# Nanobody variants against a bacterial methyltransferase

The target was a bacterial methyltransferase, or possibly one domain of it. Its binding site lay in the C-terminal part of the chain, across a surface of helices and loops.

Target sequence: MWRYEPNTFLNADCLPVMREIPDKFFQLAIVDPPYGIGNDGQKKKVRSNPKQSRKEHEQKDWDSKGIPGAEYFRELERISVNQIIWGGNYFVKHLKAGHKGWIIWDKGQRGLSMSDCEIAYTSFDCPTRIVTMNRVELLKEGTIHPTQKPAKLYEWILTNGYAKRGDRIIDTHAGSGSCPVACQRLRFEWYAIEIDKEYYTDADRRIQAEKAQLSVFDLI

Starting nanobody: QVQLQESGGGLVQAGGSLRLSCAASGGTDSIHRMGWFRQAPGKEREFVAASKVGSDSTYYADSVRGRFTISRDNAKNTVYLEMNSLKPEDTAVYYCAAEAIYVGSDYTVRVEDFWGQGTQVTVSS

Modelled complex:
């Protein structure tokens, strides 16, 4: 049996953990791996031929970015029946070509210098769906951090045909914890992993607040 | 609205067995967990066993572990409690309970508990 209890949040590198997971143990993976684009949309560039900069680039920048490679996507597909992958448009060489099962989060922002939407690949054989959740209104209500996806977006995913009651859900890149928060609210069995200790600590606080919501079954 | 109907209670001698049933109706798509609680005369209601819908997960109070088995028929939205090696201490009214989860149009999540009317189990020595 896989060694972690349900509803467990790990501060760890996801790939070693994933290697221990049985085939198709999860019905659904919902993940948001880094795309390789910085906060301001700029990348650190390796000079075309600087010996010292190349050495640092090879050892530090690529490793620290955490951009997933082929093994990650193979393990993700091995351990889960279905996948939802935010930023899937940046990982197309690892994903099915010509697939139609996308989710588009329409952020309700127009005329700004930021992207109007975020896009997720799904493994589902279904039409592309758009979900509109206005990011500015969510920020004013204090429901999200400026750089995070809202928990309500994951609640929409979990209640609109991508999950069934009893499904086991994994998020290998939990970030701010919106996926496990939504799973906890909806009482899905969830597992989450975050490598960054600060994100982990903040997300864990959110998750523990959700676990404090009680029913008679929770008091036992 | 979820409604729960227990059956299968009765009188049994110590060491005997009973099987309780709880059928759910009315909005059963919202049910996440179902289970059994019991209340003996003069005591508080206590947990007995629970099953999570859509998984193999089962949970038992220490006092019944190894003697009682909870199972579920998903097609009938029914949970069963198979009670073996019954003791006089198991004498109680047994209540079925269900945890339902509701999602509003704004995706606000609400959790609500529902109870059956109870069925009497009496274990004579």
């Amino acid at each position: 049996m896989w060694r972690y209890e349900p509803n467990t949040f790990l501060n760890a590198d996801c790939l070693p953990v994933m290697r221990e997971i049985p085939d198709k143990f999860f019905q659904l993976a919902i993940v948001d791996p880094p795309y390789g684009i910085g906060n301001d949309g700029q990348k650190k560039k390796v000079r075309s031929n600087p010996k010292q900069s190349r050495k640092e680039h090879e050892q530090k920048d690529w490793d620290s970015k955490g951009i997933p490679g082929a093994e990650y996507f193979r393990e993700l597909e091995r351990i889960s029946v279905n996948q939802i992958i935010w930023g899937g448009n940046y990982f197309v060489k690892h994903l099915k070509a010509g697939h139609k099962g996308w989710i588009i989060w329409d952020k309700g922002q127009r005329g700004l210098s930021m992207s109007d939407c975020e896009i997720a690949y799904t493994s589902f054989d279904c039409p592309t769906r758009i979900v509109t959740m206005n990011r500015v209104e969510l920020l004013k209500e204090g429901t999200i951090h400026p750089t995070q996806k809202p928990a309500k977006l994951y609640e929409w995913i979990l209640t609109n045909g991508y999950a069934k009651r009893g499904d086991r859900i994994i998020d290998t890149h939990a970030g701010s914890g919106s996926c496990p928060v939504a799973c906890q609210r909806l009482r899905f069995e969830w597992y989450a992993i975050e490598i960054d200790k600060e994100y982990y600590t903040d997300a864990d606080r959110r998750i523990q607040a959700e676990k404090a919501q009680l029913s008679v079954f929770d008091l036992i | 609205q979820v409604q729960l109907q227990e059956s299968g209670g009765g009188l049994v001698q110590a060491g005997g067995s009973l099987r309780l049933s709880c059928a759910a109706s009315g909005g059963t798509d919202s049910i996440h967990r179902m289970g059994w609680f019991r209340q003996a005369p003069g005591k508080e209601r206590e947990f007995v066993a629970a099953s999570k819908v859509g998984s193999d997960s089962t949970y038992y109070a220490d006092s019944v572990r190894g003697r009682f088995t909870i199972s579920r028929d998903n097609a009938k939205n029914t949970v069963y409690l198979e009670m073996n090696s019954l003791k006089p201490e198991d004498t109680a009214v047994y209540y079925c309970a269900a945890e339902a989860i509701y999602v509003g149009s704004d995706y606000t999540v609400r959790v609500e508990d529902f109870w059956g009317q109870g069925t009497q189990v009496t274990v004579s020595s």

All structures and changes in binding described here were predicted by computation, and none was measured. Residues are numbered sequentially along each chain, with no antibody numbering scheme.

In the starting model, the target's hydrophobic Val216, Phe217 and Ile220 lay against a nanobody surface that included Phe37, Phe47, Ala50, Ala97 and Trp115. CDR1 reached the target's Arg165, Arg187 and Asp218, while CDR3 stretched from around its Lys152, over Leu186, to Ser215. Each candidate was made from, and compared with, the best design so far, called the parent.

## CDR1 and CDR2

The first candidate, G35D+S55R, ranked far worse than the start and was dropped. Gly35 in CDR1 had just grazed the target's Phe217, and Ser55 in CDR2 its Gly166. The edited nanobody could not be placed reliably, so there were no new contacts to inspect. A carboxylate beside a phenyl ring could be costly, as could an arginine near the target's Arg165, but the edits were not separated.

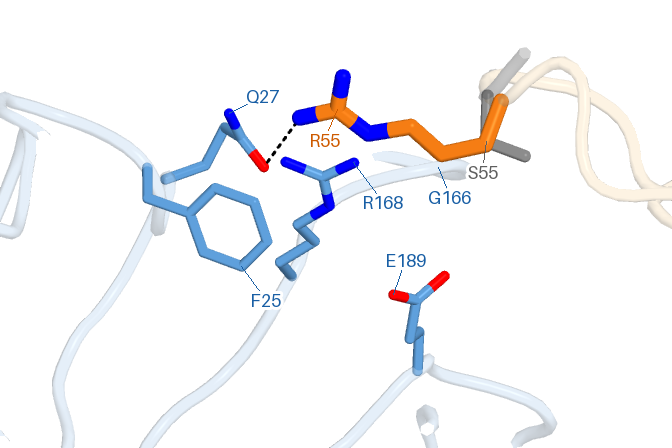
S55R, with the old side chain in gray, the new one in orange and the target's Phe25, Gln27, Gly166, Arg168 and Glu189 in blue. Dashes in these pictures mark polar contacts in a single prediction; some don't hold up in repeat predictions, and the text doesn't count them.

With H32N+S55T, predicted affinity rose sharply. His32 in CDR1 had rested on the target's Arg187 and hydrogen-bonded to its backbone, whereas the smaller Asn32 bonded to Arg165. Thr55, with its extra methyl group, settled against the target's Gly166. Backbone hydrogen bonds from the binder's Asp29 and Ile31 to Arg165 were lost. A better fit to these loops seemed likely, though neither edit could be credited alone. This candidate became the parent.

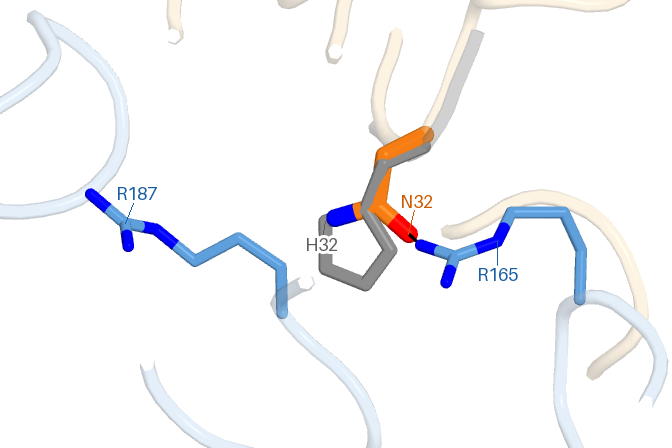
H32N beside the target's Arg165 and Arg187.

## The edges of CDR3 and CDR1

T108S in CDR3 left predicted affinity about level and was not kept. Thr108 had no steady partner, and serine only brushed the target's Glu155. Nearby, the binder's Asp106 traded a backbone hydrogen bond to the target's Lys152 for a salt bridge, Tyr107 stopped packing against that lysine, and Val111 came to rest on the target's Arg187. These shifts apparently balanced out.

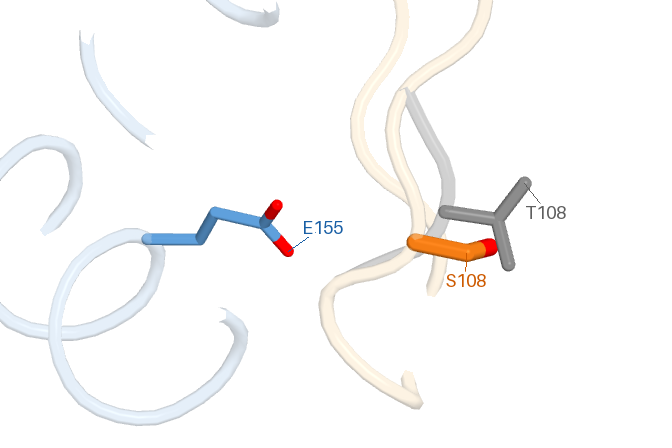
T108S with the target's Glu155.

I31V in CDR1 ranked alongside the parent, which stayed in place. Both isoleucine and valine made only glancing contact with the target's Arg165, so the deleted carbon had probably contributed little.

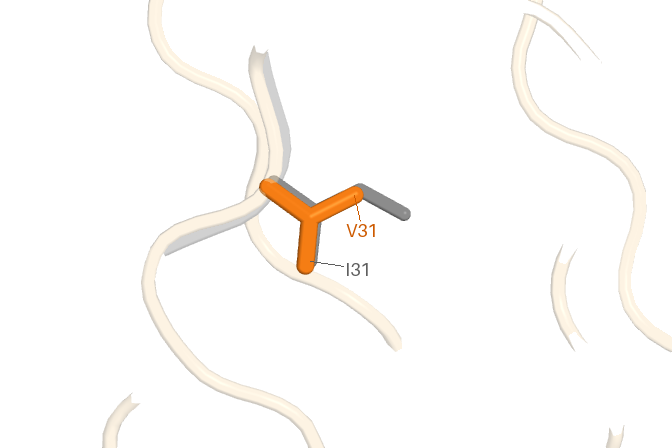
I31V, with no target residue near enough to be drawn.

The CDR3 pair V109P+V111R made no appreciable difference to predicted binding and was set aside. Proline covered the same target residues as Val109: Glu155, Arg185 and Leu186. Where Val111 had been marginal, arginine lay along the target's Leu214 and Ser215 and hydrogen-bonded to the Leu214 backbone. It also brought positive charge close to the target's Arg187, and the binder's Glu99 lost its hydrogen bond to Ser215, which may have cancelled any gain.

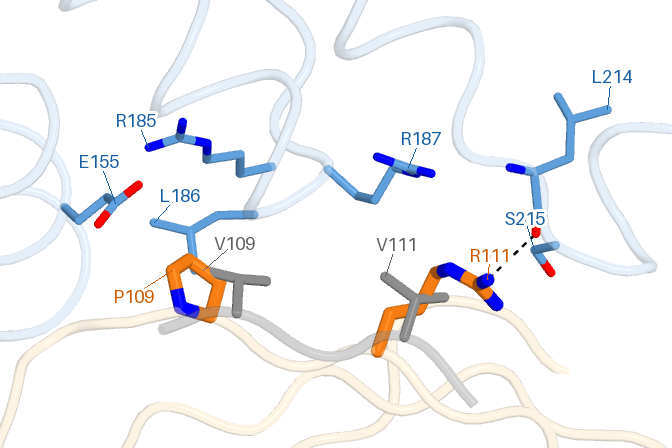
V109P+V111R among the target's Glu155, Arg185, Leu186, Arg187, Leu214 and Ser215.

## CDR1 between the target's loops and its C-terminal helix

R33W+G35V was predicted to diminish binding severely and was discarded. Arg33 had lain against the target's Phe217 and formed a salt bridge with Asp218, while Gly35 skimmed the same ring. No trustworthy bound arrangement emerged afterwards. Both candidates that replaced Gly35 fared very poorly, suggesting that Phe217 needed the room glycine left. Each carried a second edit, however, and here the bulk of tryptophan could equally have been responsible.

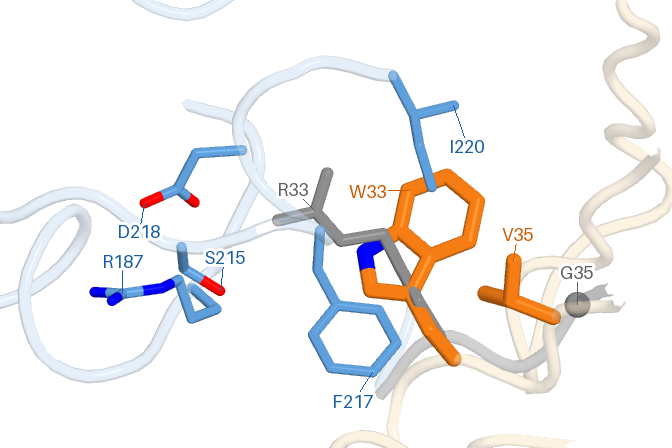
R33W+G35V with the target's Arg187, Ser215, Phe217, Asp218 and Ile220.

Predicted affinity fell with N32W, so Asn32 stayed. The indole spread over the target's Arg165 and Arg187, replacing the asparagine's hydrogen bond to Arg165, and the backbone bonds from the binder's Asp29 and Ile31 to that arginine returned. Tryptophan often stacks well on arginine, but this spot appeared to suit a small polar side chain better.

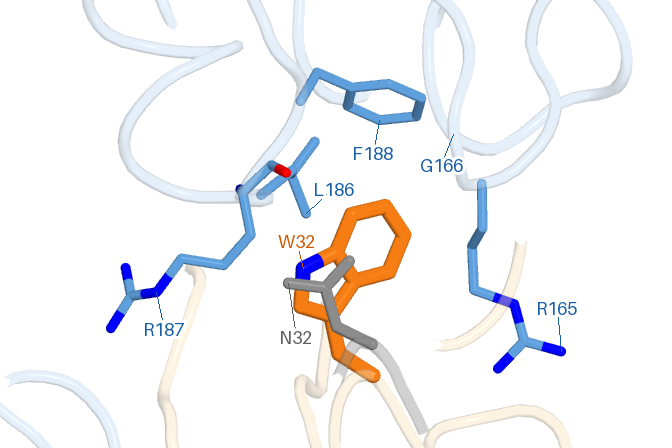
N32W with the target's Arg165, Gly166, Leu186, Arg187 and Phe188.

## Around the target's Val216 and Phe217

A50I in CDR2 ranked about the same as the parent and was not adopted. Alanine already touched the target's Phe217, and isoleucine extended the contact to Ile220. There seemed to be room for a larger hydrophobic group, but no reward for filling it.

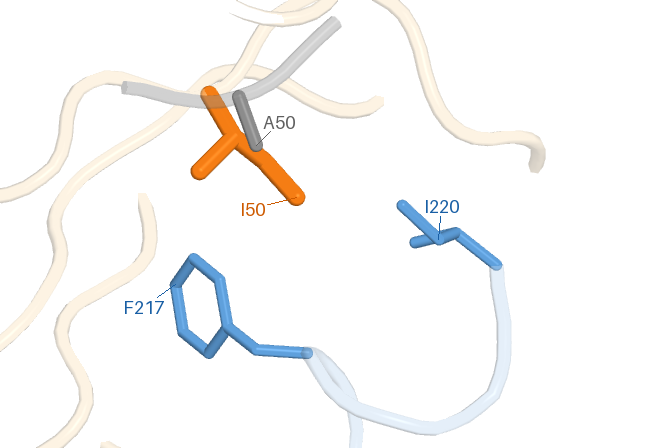
A50I next to the target's Phe217 and Ile220.

With D113Y in CDR3, the modelled interface deteriorated badly, and the parent was retained. Asp113 had sat against the target's Ser215 and Val216, hydrogen-bonding to the serine and to the valine backbone. A short carboxylate is well suited to the start of a helix like this one, where backbone NH groups are exposed. The tyrosine variant could not be positioned with confidence, so loss of that arrangement was only a possible explanation.

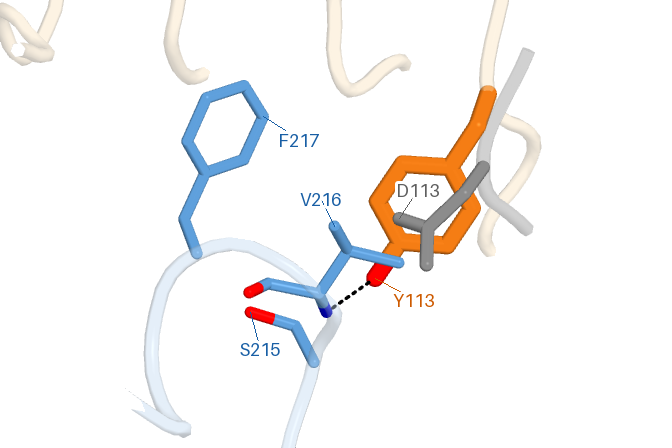
D113Y with the target's Ser215, Val216 and Phe217.

## CDR3 across the target's Arg187 and Lys152

I101V increased predicted affinity and was carried forward. Valine kept the isoleucine's contacts with the target's Leu186 and Arg187. Around it, the binder's Glu99 and Val111 closed onto Arg187, and its Asn32 onto the target's Arg165. The shorter side chain probably allowed its neighbors to sit closer.

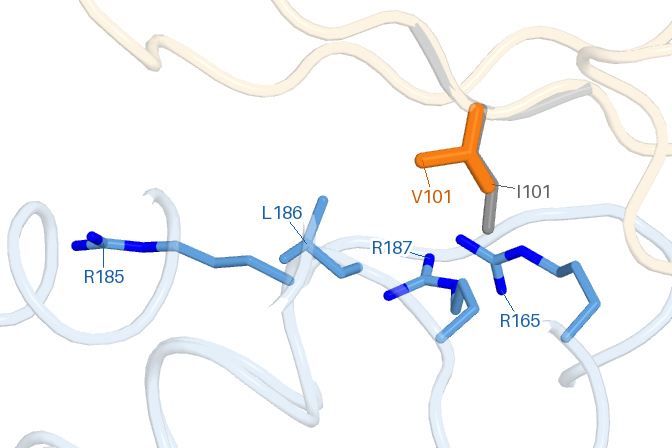
I101V among the target's Arg165, Arg185, Leu186 and Arg187.

On this new parent, T108N left the ranking essentially unchanged and was not kept. Asparagine turned the threonine's faint contact with the target's Lys152 into a hydrogen bond. Such bonds at the edge of an interface compete with water, which may be why it added nothing.

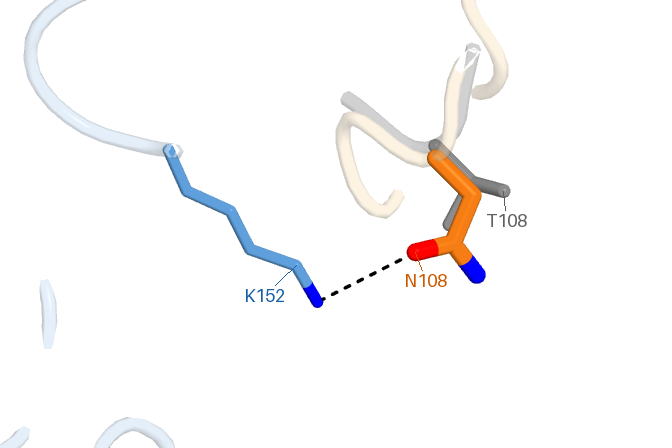
T108N beside the target's Lys152.

Predicted affinity held steady with E99Q, and the parent kept its glutamate. Glu99 had formed a salt bridge with the target's Arg187, but also lay near the negative charge of Asp218. Glutamine gave up Arg187, hydrogen-bonded to Asp218 and kept the contacts with Ser215 and Phe217. The binder's Arg33 lost both its salt bridge to Asp218 and its unfavorable closeness to Arg187, and Asp113 no longer packed against the target's Val216. Attraction and repulsion were thus removed together, plausibly in similar measure.

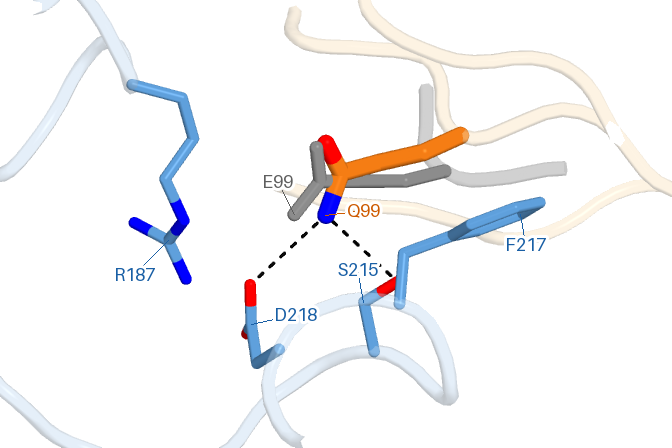
E99Q with the target's Arg187, Ser215, Phe217 and Asp218.

V101A was predicted to boost binding, and this candidate became the parent. Alanine still reached the target's Leu186 and Arg187, and its backbone now hydrogen-bonded to Arg165. The binder's Asn32 left Arg165 to lie against Arg187, so its hydrogen bond was apparently dispensable. Further along CDR3, Tyr107 gained a backbone bond to the target's Lys152 and lost contact with Met133, while Val111 met the target's Gln213. The progression from isoleucine through valine to alanine suggested that less bulk here let the loop seat better.

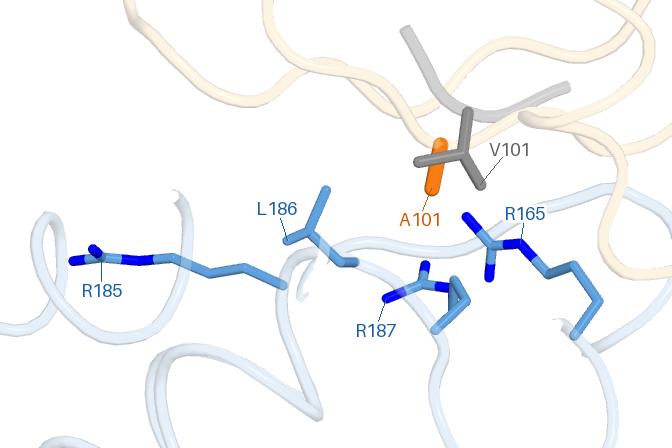
V101A among the target's Arg165, Arg185, Leu186 and Arg187.

## CDR3 beside the target's Ser215

D113Y, now made on the Ala101 parent, ranked about level with it and was not adopted. Tyrosine kept the hydrogen bond to the target's Ser215 and the packing against Ser215 and Val216, but lost the bond to the Val216 backbone. The binder's Arg33 gained a hydrogen bond to Ser215, its Ala97 lost contact with the target's Phe217, and its Glu99 drew away from Ser215 and Asp218. The same edit had been very damaging on a parent differing only by Ile101. The contacts did not explain the contrast, but the aspartate was evidently not required in every background.

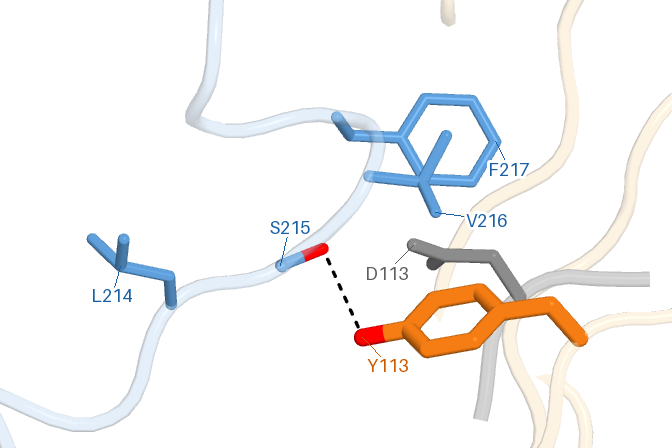
D113Y with the target's Leu214, Ser215, Val216 and Phe217.

With E99V, predicted affinity decreased steeply, and the parent stood. Valine still touched the target's Ser215 and Phe217 but lost the salt bridge and packing with Arg187. The binder's Asp113 also lost its hydrogen bond to Ser215, and its Val111 parted from the target's Gln213. Neither reduced charge repulsion nor a new contact from the binder's Phe47 to Phe217 compensated. Since glutamine had been tolerated, albeit on an earlier parent, the position probably needed length and a polar tip more than charge itself.

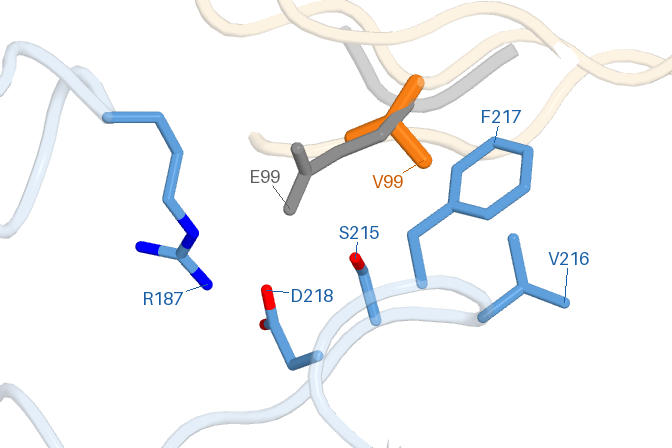
E99V with the target's Arg187, Ser215, Val216, Phe217 and Asp218.

## The interface as a whole

The best design carried H32N+S55T+I101A. It ranked far better than the start, and its interface was predicted with confidence.

Its sequence: QVQLQESGGGLVQAGGSLRLSCAASGGTDSINRMGWFRQAPGKEREFVAASKVGTDSTYYADSVRGRFTISRDNAKNTVYLEMNSLKPEDTAVYYCAAEAAYVGSDYTVRVEDFWGQGTQVTVSS

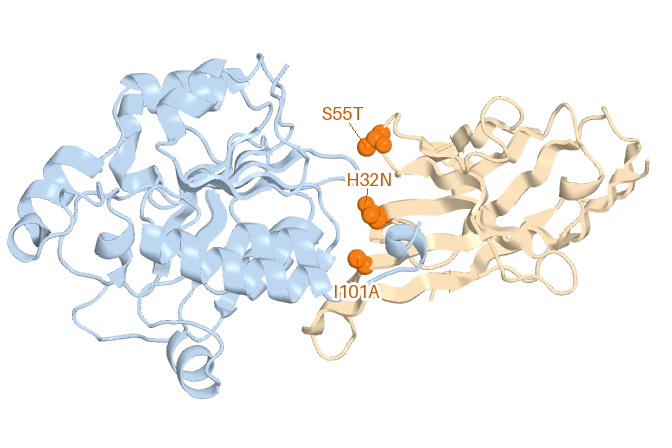
The whole complex, with the target in pale blue, the nanobody in pale orange and side chains that differ from the start as orange spheres.

The favored models all held the target's Val216, Phe217 and Ile220 against the binder's hydrophobic Phe37, Phe47, Ala50, Ala97 and Trp115. Of these, only position 50 was varied, and it accepted isoleucine. Beside this patch, the predictions favored keeping Arg33 and Gly35, although neither was tested alone, and a long polar side chain, glutamate or glutamine, at 99. Aspartate was the safer choice at 113, where tolerance of tyrosine depended on the parent.

Facing the target's Arg165, Gly166 and Arg187, the predictions favored small residues: most clearly alanine at binder position 101, along with asparagine at 32 paired with threonine at 55. The edits tried at 31, 108, 109 and 111 made little difference. The changes to avoid, by these predictions, were tryptophan at 32, valine at 99, extra bulk at 101 and, more tentatively, any crowding of the target's Phe217 from binder positions 33 and 35.